# Designing a minibinder for ArsD

The target is the arsenical resistance operon transcriptional repressor ArsD from Paenibacillus.

Target sequence: MKKIDVFDSGGCCSTNVTDPKAKMNSIRFSAAANNLFVKGYDINRYSLLSHTEVFNSNEQVKTLMDADLNNLPITIVNGEVVKTQDFPSNEELSEWLNISVEEILKKQTVNIQINSCQDSE

Starting binder: GIYPFEILFEQDGTIELKQTDPPPGRKPREFILRPDPETESLNYVEVKGEKISEDEVREILARLKRLSPNDFRLVIQ

The predicted pose of the binder on its target:
Amino acid sequence: MKKIDVFDSGGCCSTNVTDPKAKMNSIRFSAAANNLFVKGYDINRYSLLSHTEVFNSNEQVKTLMDADLNNLPITIVNGEVVKTQDFPSNEELSEWLNISVEEILKKQTVNIQINSCQDSE
Amino acid sequence: GIYPFEILFEQDGTIELKQTDPPPGRKPREFILRPDPETESLNYVEVKGEKISEDEVREILARLKRLSPNDFRLVIQ
């Protein structure tokens, strides 16, 4: 199974508040990634603001970022840079993971522990 | 106890969670978290089915491993 790592300039606090299209694309990618994550795919998103050490420990990311900060976001699939300057599209994720876009956007059943007194064991 | 939920992360940032196969005599828990267009925080705006506490919502979200309970401004109606 392929591992996808996406490195971007903003994390939990978006820096794209002045560009609504870029903000929505960031949100779209996170939704797709989270759907894939709960389905068991190895997909991660790192923010330069929150995960600086992860950026510096990856020689390819560090080289591209040092050359031009506008290379972010950078996508790495199984250790190879496959995209720069934008988040993966749903179609690209579909291709890299060999799964349909329909499956990426689909509900997933997960098992969650709830410790509410309203529930019986 | 451990219960099955269907989860969907919608492309607009909305998160839907619905308990499936609730215990006999119980309505399924169902809630929707909607993004706030002015912040990066999710707002909890809608509960369907059995009433659920803010603490339960936060516990469920923490179990998803990708969301911190502190990433939400929950408003339970």
């Amino acid at each position: 199974m392929k591992k996808i790592d996406v490195f971007d300039s903003g994390g939990c606090c978006s820096t794209n508040v002045t560009d609504p299209k870029a903000k929505m694309n960031s949100i779209r990618f996170s939704a797709a990634a989270n759907n894939l994550f709960v389905k068991g795919y190895d997909i991660n998103r790192y923010s330069l603001l929150s995960h600086t050490e992860v950026f510096n420990s990856n020689e390819q990311v560090k080289t591209l970022m040092d050359a031009d900060l506008n290379n972010l976001p950078i996508t790495i699939v199984n250790g190879e840079v496959v995209k720069t300057q934008d988040f993966p599209s749903n179609e690209e994720l579909s291709e890299w993971l060999n799964i349909s876009v329909e499956e990426i956007l689909k509900k997933q059943t997960v098992n969650i522990q709830i410790n509410s007194c309203q529930d019986s064991e | 106890g451990i219960y099955p939920f269907e989860i969907l992360f919608e492309q607009d940032g909305t998160i839907e969670l619905k308990q499936t196969d609730p215990p006999p005599g119980r309505k399924p828990r169902e809630f929707i978290l909607r993004p706030d267009p002015e912040t990066e925080s999710l707002n909890y705006v809608e509960v369907k089915g059995e009433k659920i506490s803010e603490d339960e919502v936060r516990e469920i979200l923490a179990r998803l491993k990708r969301l911190s309970p502190n990433d939400f401004r929950l408003v339970i109606q």

Every structure and binding effect here is computed rather than measured.

## Step 1

Binder E59 hydrogen-bonds to target N115, R63 rests against target I112 and Q113, and L74 has no lasting contact. How does the E59->Q, R63->Q, L74->I variant compare with the starting design, our first baseline?

Its predicted affinity matches closely, so the baseline stays. Both glutamines preserve the old contacts, and Q63 adds a hydrogen bond to target Q113's backbone. The original pair of charges seems dispensable.

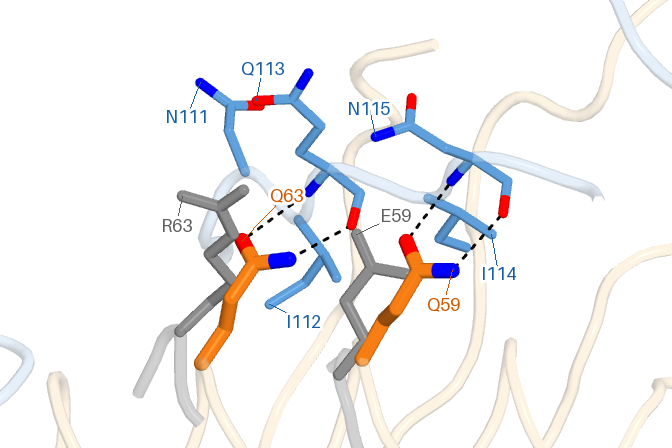
R63->Q and E59->Q near target Q113 and N115, with old side chains gray, new ones orange and target residues blue. Throughout, dashed lines are the polar contacts of just the one model drawn; the text follows the consensus of the predictions, so the two can differ.

## Step 2

Binder G1 pairs backbones with target I114, while E40 has no steady partner. Do G1->W and E40->F make the binder stickier?

No, it is predicted to be less sticky. W1 merely keeps the backbone bond. F40 reaches target K23, but packing on target I114 and S116 thins elsewhere, perhaps outweighing that gain.

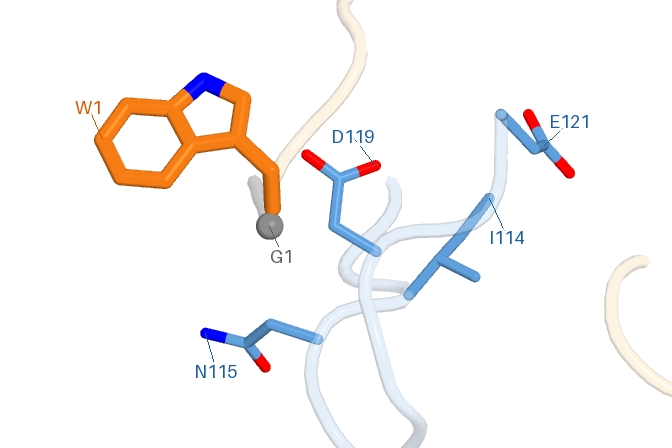
G1->W near target I114 and N115.

## Step 3

Binder G1 bonds to target I114, E6 touches target K107, and Q11 meets target R28, N90 and L105. Is the binder worse after G1->H, E6->Y and Q11->W?

Yes, predicted binding is far worse. Y6 and W11 only graze the target, and the first strand slips two residues: binder Y3 now pairs with target I114 instead of I112. The replaced residues may help keep the strands aligned.

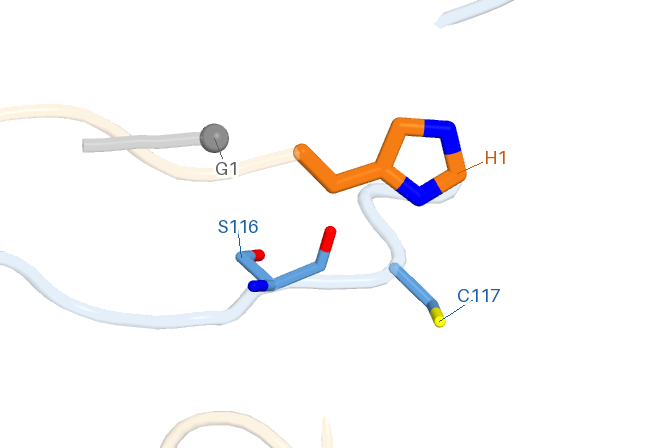
G1->H near target S116 and C117, with the old binder overlaid on the new pose.

## Step 4

Binder E6 touches target K107, R63 meets target I112 and Q113, and P69 has no stable contact. How does affinity compare after E6->D, R63->Q and P69->I?

The variant is predicted to outperform the baseline, and replaces it. D6 forms a salt bridge with target K107 and a hydrogen bond with T109. Q63 bonds to target Q113's backbone, and I69 brushes target N34. The shorter aspartate may position its charge better, though no substitution is tested alone.

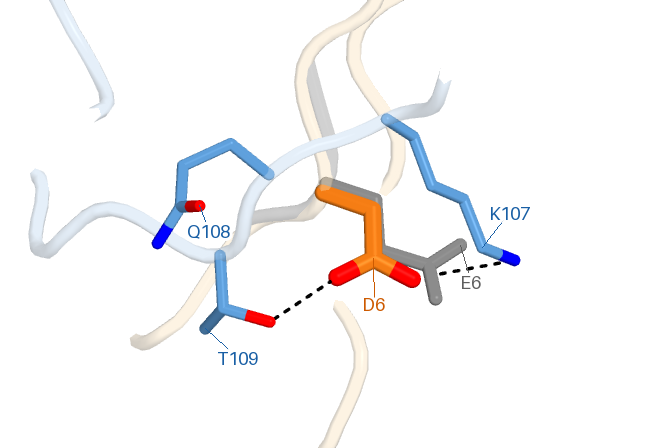
E6->D beside target K107 and T109.

## Step 5

Binder F9 nestles against target A31, N34, N35 and V38, while Q11 and Q63 hydrogen-bond to target N90 and Q113, respectively. Do F9->Q, Q11->W and Q63->G make the binder stickier?

No, it is predicted to be far less sticky, with no reliable bound arrangement. Lost aromatic packing, lost hydrogen bonds and a helix loosened by glycine could all contribute.

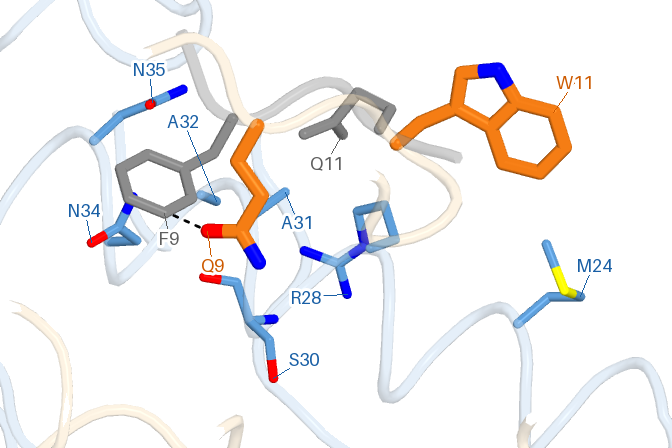
F9->Q and Q11->W near target R28, A31 and N35.

## Step 6

Binder I7 lies against target Q108 and V110, and E10 grazes target A31. Is binding worse after I7->N and E10->L?

Yes, it is predicted to be much worse, and the binder cannot be confidently placed. Polar asparagine probably suits the greasy surface of target V110 poorly, although L10 may share the blame.

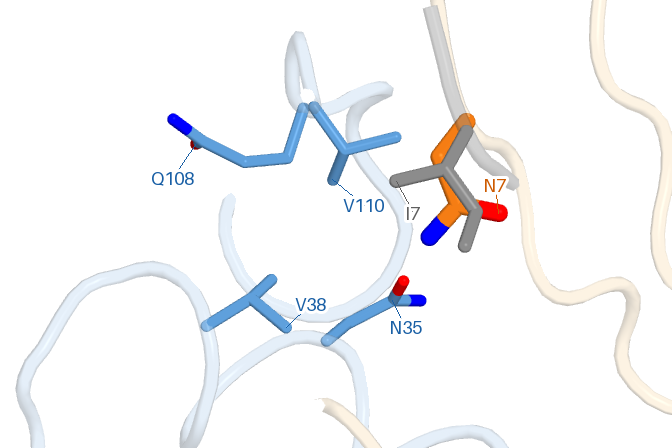
I7->N near target V38, Q108 and V110.

## Step 7

Binder N43 has no steady target partner, and E59 bonds to target N115's backbone. Where do N43->F and E59->Q leave affinity relative to the baseline?

Predicted affinity rises, and both substitutions carry forward. Q59 keeps the bond, F43 makes no lasting contact, and binder I7 shifts some packing from target Q108 to I112. These contacts do not clearly explain the gain.

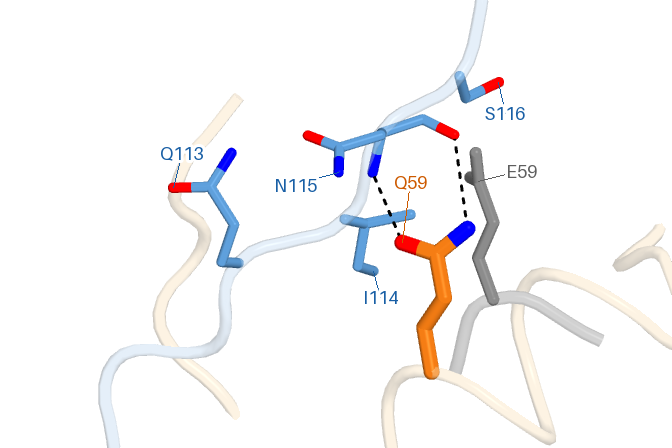
E59->Q beside target N115.

## Step 8

Binder I2 touches target N111, and F9 sits against the target helix spanning A31 to V38. Do I2->V and F9->E make a stickier binder?

No, modelled binding is far weaker, with no trustworthy pose. Burying a charge where the ring sat is probably costlier than trimming isoleucine to valine.

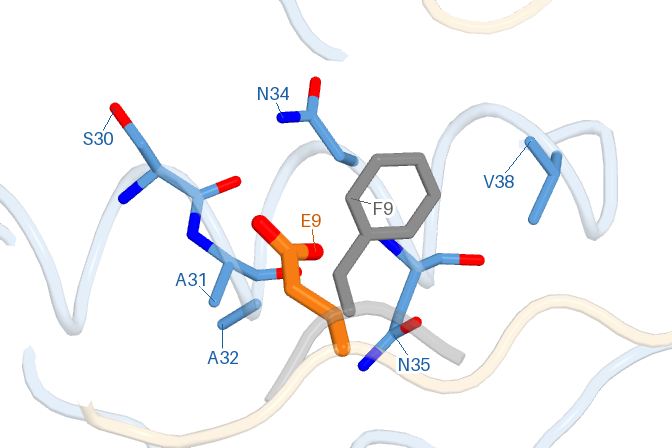
F9->E near target A31 and N35, overlaid on the earlier pose.

## Step 9

Binder F9 covers that same target helix, while L64 only skims target N34, F37, V38 and I112. Is the binder worse with F9->D and L64->M?

Yes, it is predicted to bind far worse, and its placement is uncertain. Aspartate, like glutamine and glutamate before it, lacks the broad nonpolar face this site appears to need.

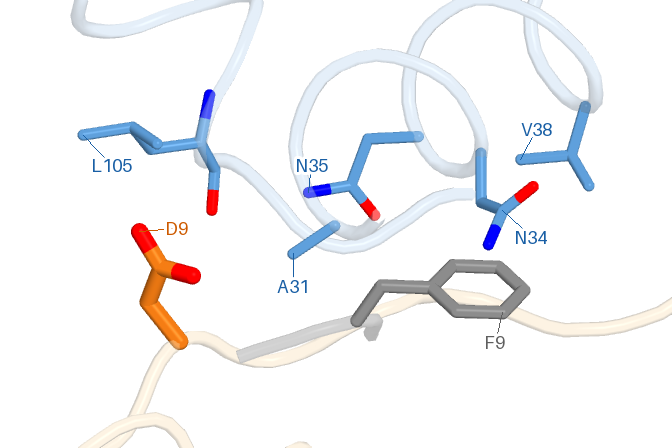
F9->D near target N35 and V38, overlaid on the earlier pose.

## Step 10

Binder E10 and G13 lightly touch target A31 and I27, respectively, and I60 presses against target I112 and I114. How does the E10->P, G13->D, I60->L variant compare?

Its predicted affinity falls far short, and no dependable complex emerges. Proline may disrupt the first strand, aspartate may crowd the space glycine left, or leucine may fit less well.

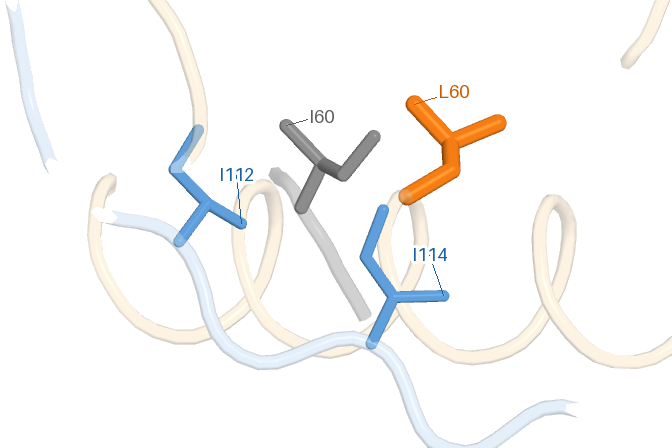
I60->L near target I112 and I114, overlaid on the earlier pose.

## Step 11

Binder I7 now rests on target V110 and I112, while R66 touches target F37 and hydrogen-bonds to N44. Do I7->Y and R66->M add stickiness?

No, the variant is predicted to be about equally sticky, so the baseline stays. Y7 keeps the backbone bond to target Q108 and meets target V38, while binder F9 loses some packing and M66 only grazes target N34. Position 7 seems to tolerate another large side chain.

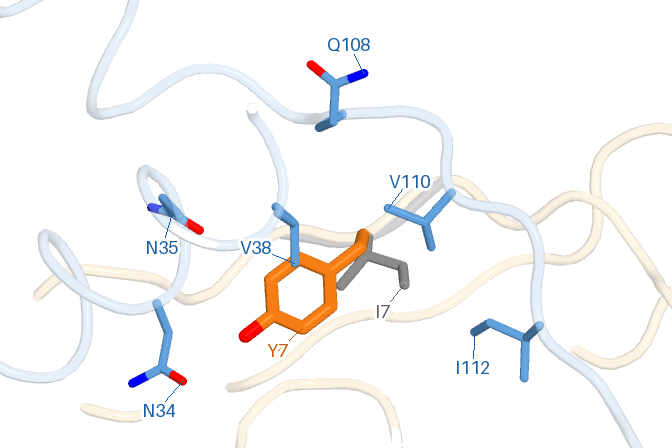
I7->Y near target V38, Q108 and V110.

## Step 12

Neither Q19 nor T20 of the binder steadily contacts the target. Is binding worse after Q19->E and T20->V?

No, predicted binding is better, and this becomes the baseline. Neither new residue holds a contact either. Elsewhere, binder I7, Q63 and L67 gain packing on target Q108, I112 and V110, respectively, while I7 and R29 lose it on target I112 and I114. Any benefit is presumably indirect.

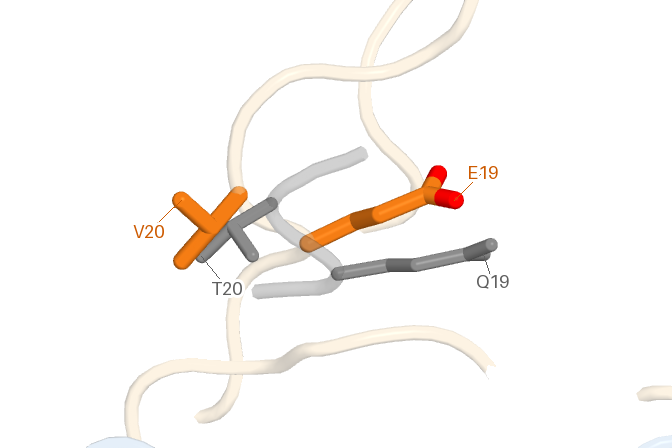
T20->V and Q19->E, with no target residue close enough to draw.

## Step 13

Binder L8 leans on target K107, I60 meets target I112 and I114, and R66 now just brushes target F37. How does affinity fare with L8->E, I60->F and R66->M?

It is predicted to fall far below the baseline. E8 and F60 keep the same partners and M66 skims target N34, so the contacts leave the drop unexplained. Step 11 tolerated M66, which casts suspicion on the other two.

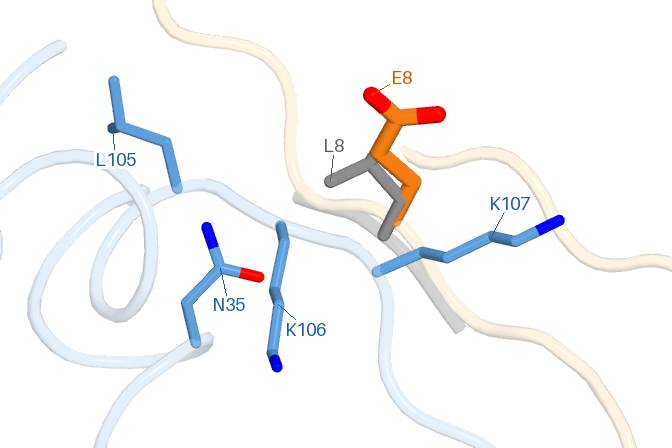
L8->E near target K106 and K107.

## Step 14

Binder L8 touches target K107, F9 covers the target helix, and I69 now meets target N34 and F37. Do L8->N, F9->G and I69->T make the binder stickier?

No, it is expected to be far less sticky, and no convincing pose appears. All three remove nonpolar surface, and losing the F9 ring fits the earlier setbacks at that position.

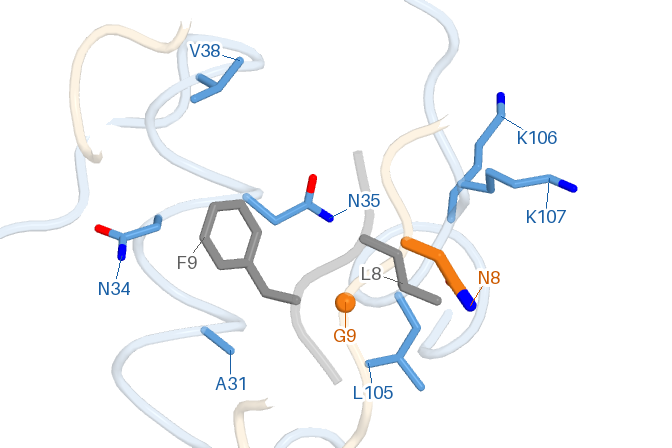
F9->G and L8->N near target N35, V38 and K107.

## Step 15

Binder F5 pairs backbones with target V110 and lies against target I112 and I114, while E40 grazes target G10. Is the binder worse after F5->Y and E40->L?

No, predicted binding is about the same, and the baseline stands. Y5 loses only the contact with target I114, while L40 gains target K23 and I27. The effects may be small or may cancel.

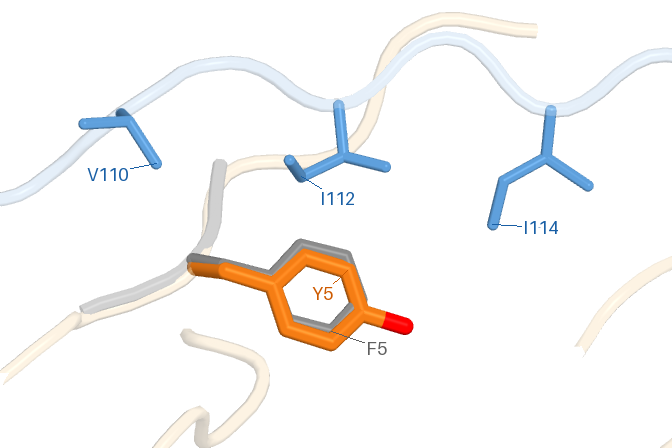
F5->Y beside target V110, I112 and I114.

## Step 16

Binder P4 skims target T109 through N111, and N70 skims target S30 and N34. How does the P4->L, N70->V variant compare?

It falls short in predicted affinity, even though L4 settles against target T109 and binder V70 and S68 against target N34. Proline and asparagine may support the binder's local shape in ways that added contacts cannot replace.

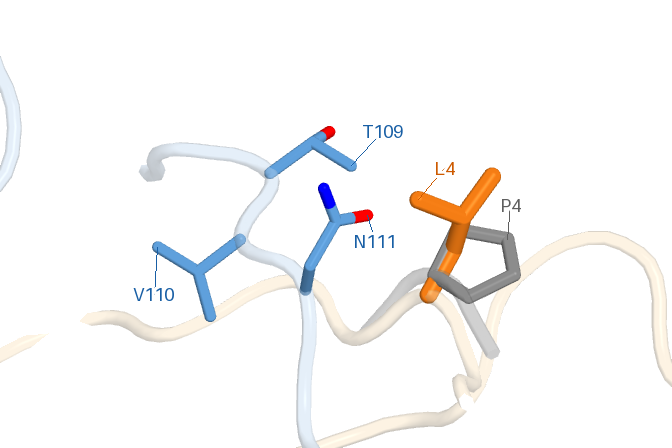
P4->L beside target T109, V110 and N111.

## Step 17

Binder I7 sits among target V38, Q108 and V110, and G13 lightly touches target I27. Do I7->T and G13->V increase stickiness?

No, predicted binding is far weaker, with no reliable placement. Threonine may be too small and polar, echoing asparagine, or position 13 may need glycine's flexibility.

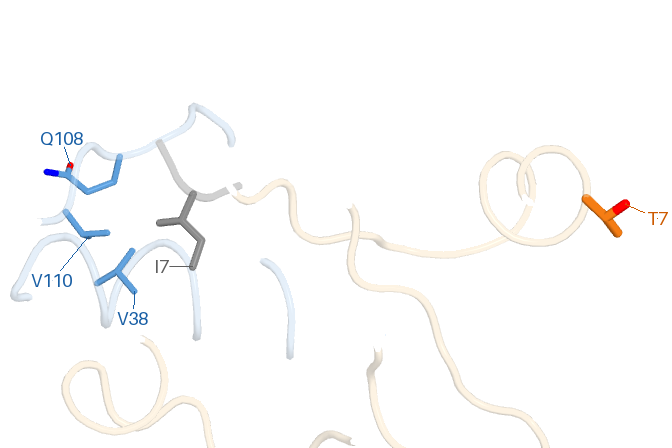
I7->T near target V38, Q108 and V110, overlaid on the earlier pose.

## What this target wants

The best design comes from step 12 and is predicted to bind far better than the start. It carries E6->D, Q19->E, T20->V, N43->F, E59->Q, R63->Q and P69->I.

Final binder: GIYPFDILFEQDGTIELKEVDPPPGRKPREFILRPDPETESLFYVEVKGEKISEDEVRQILAQLKRLSINDFRLVIQ

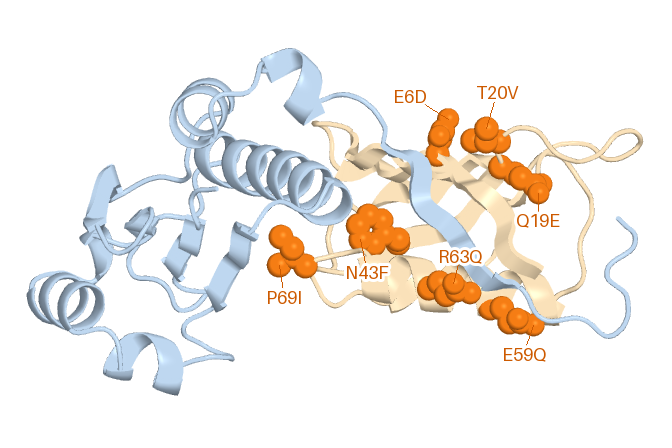
The final complex, with the target pale blue, the binder pale orange and changed side chains as orange spheres.

The predictions favor a binder strand whose positions 1, 3, 5 and 7 pair backbones with target I114, I112, V110 and Q108. Along it, they favor aromatic rings at 3 and 5, a large hydrophobic side chain at 7, and phenylalanine at 9 against the target helix. Binder D6 and Q11 supply polar links to target K107, T109 and N90. On the binder's helix, the favored design keeps I60 against target I112 and I114, with glutamines at 59 and 63 bonding to the target backbone.

The predictions disfavor polar or tiny residues at binder position 9, small polar ones at 7, bulky rings at 1 and 11, and replacing L8, G13 or I60. Because substitutions always come in groups here, each preference remains an inference, with the need for F9 the best supported.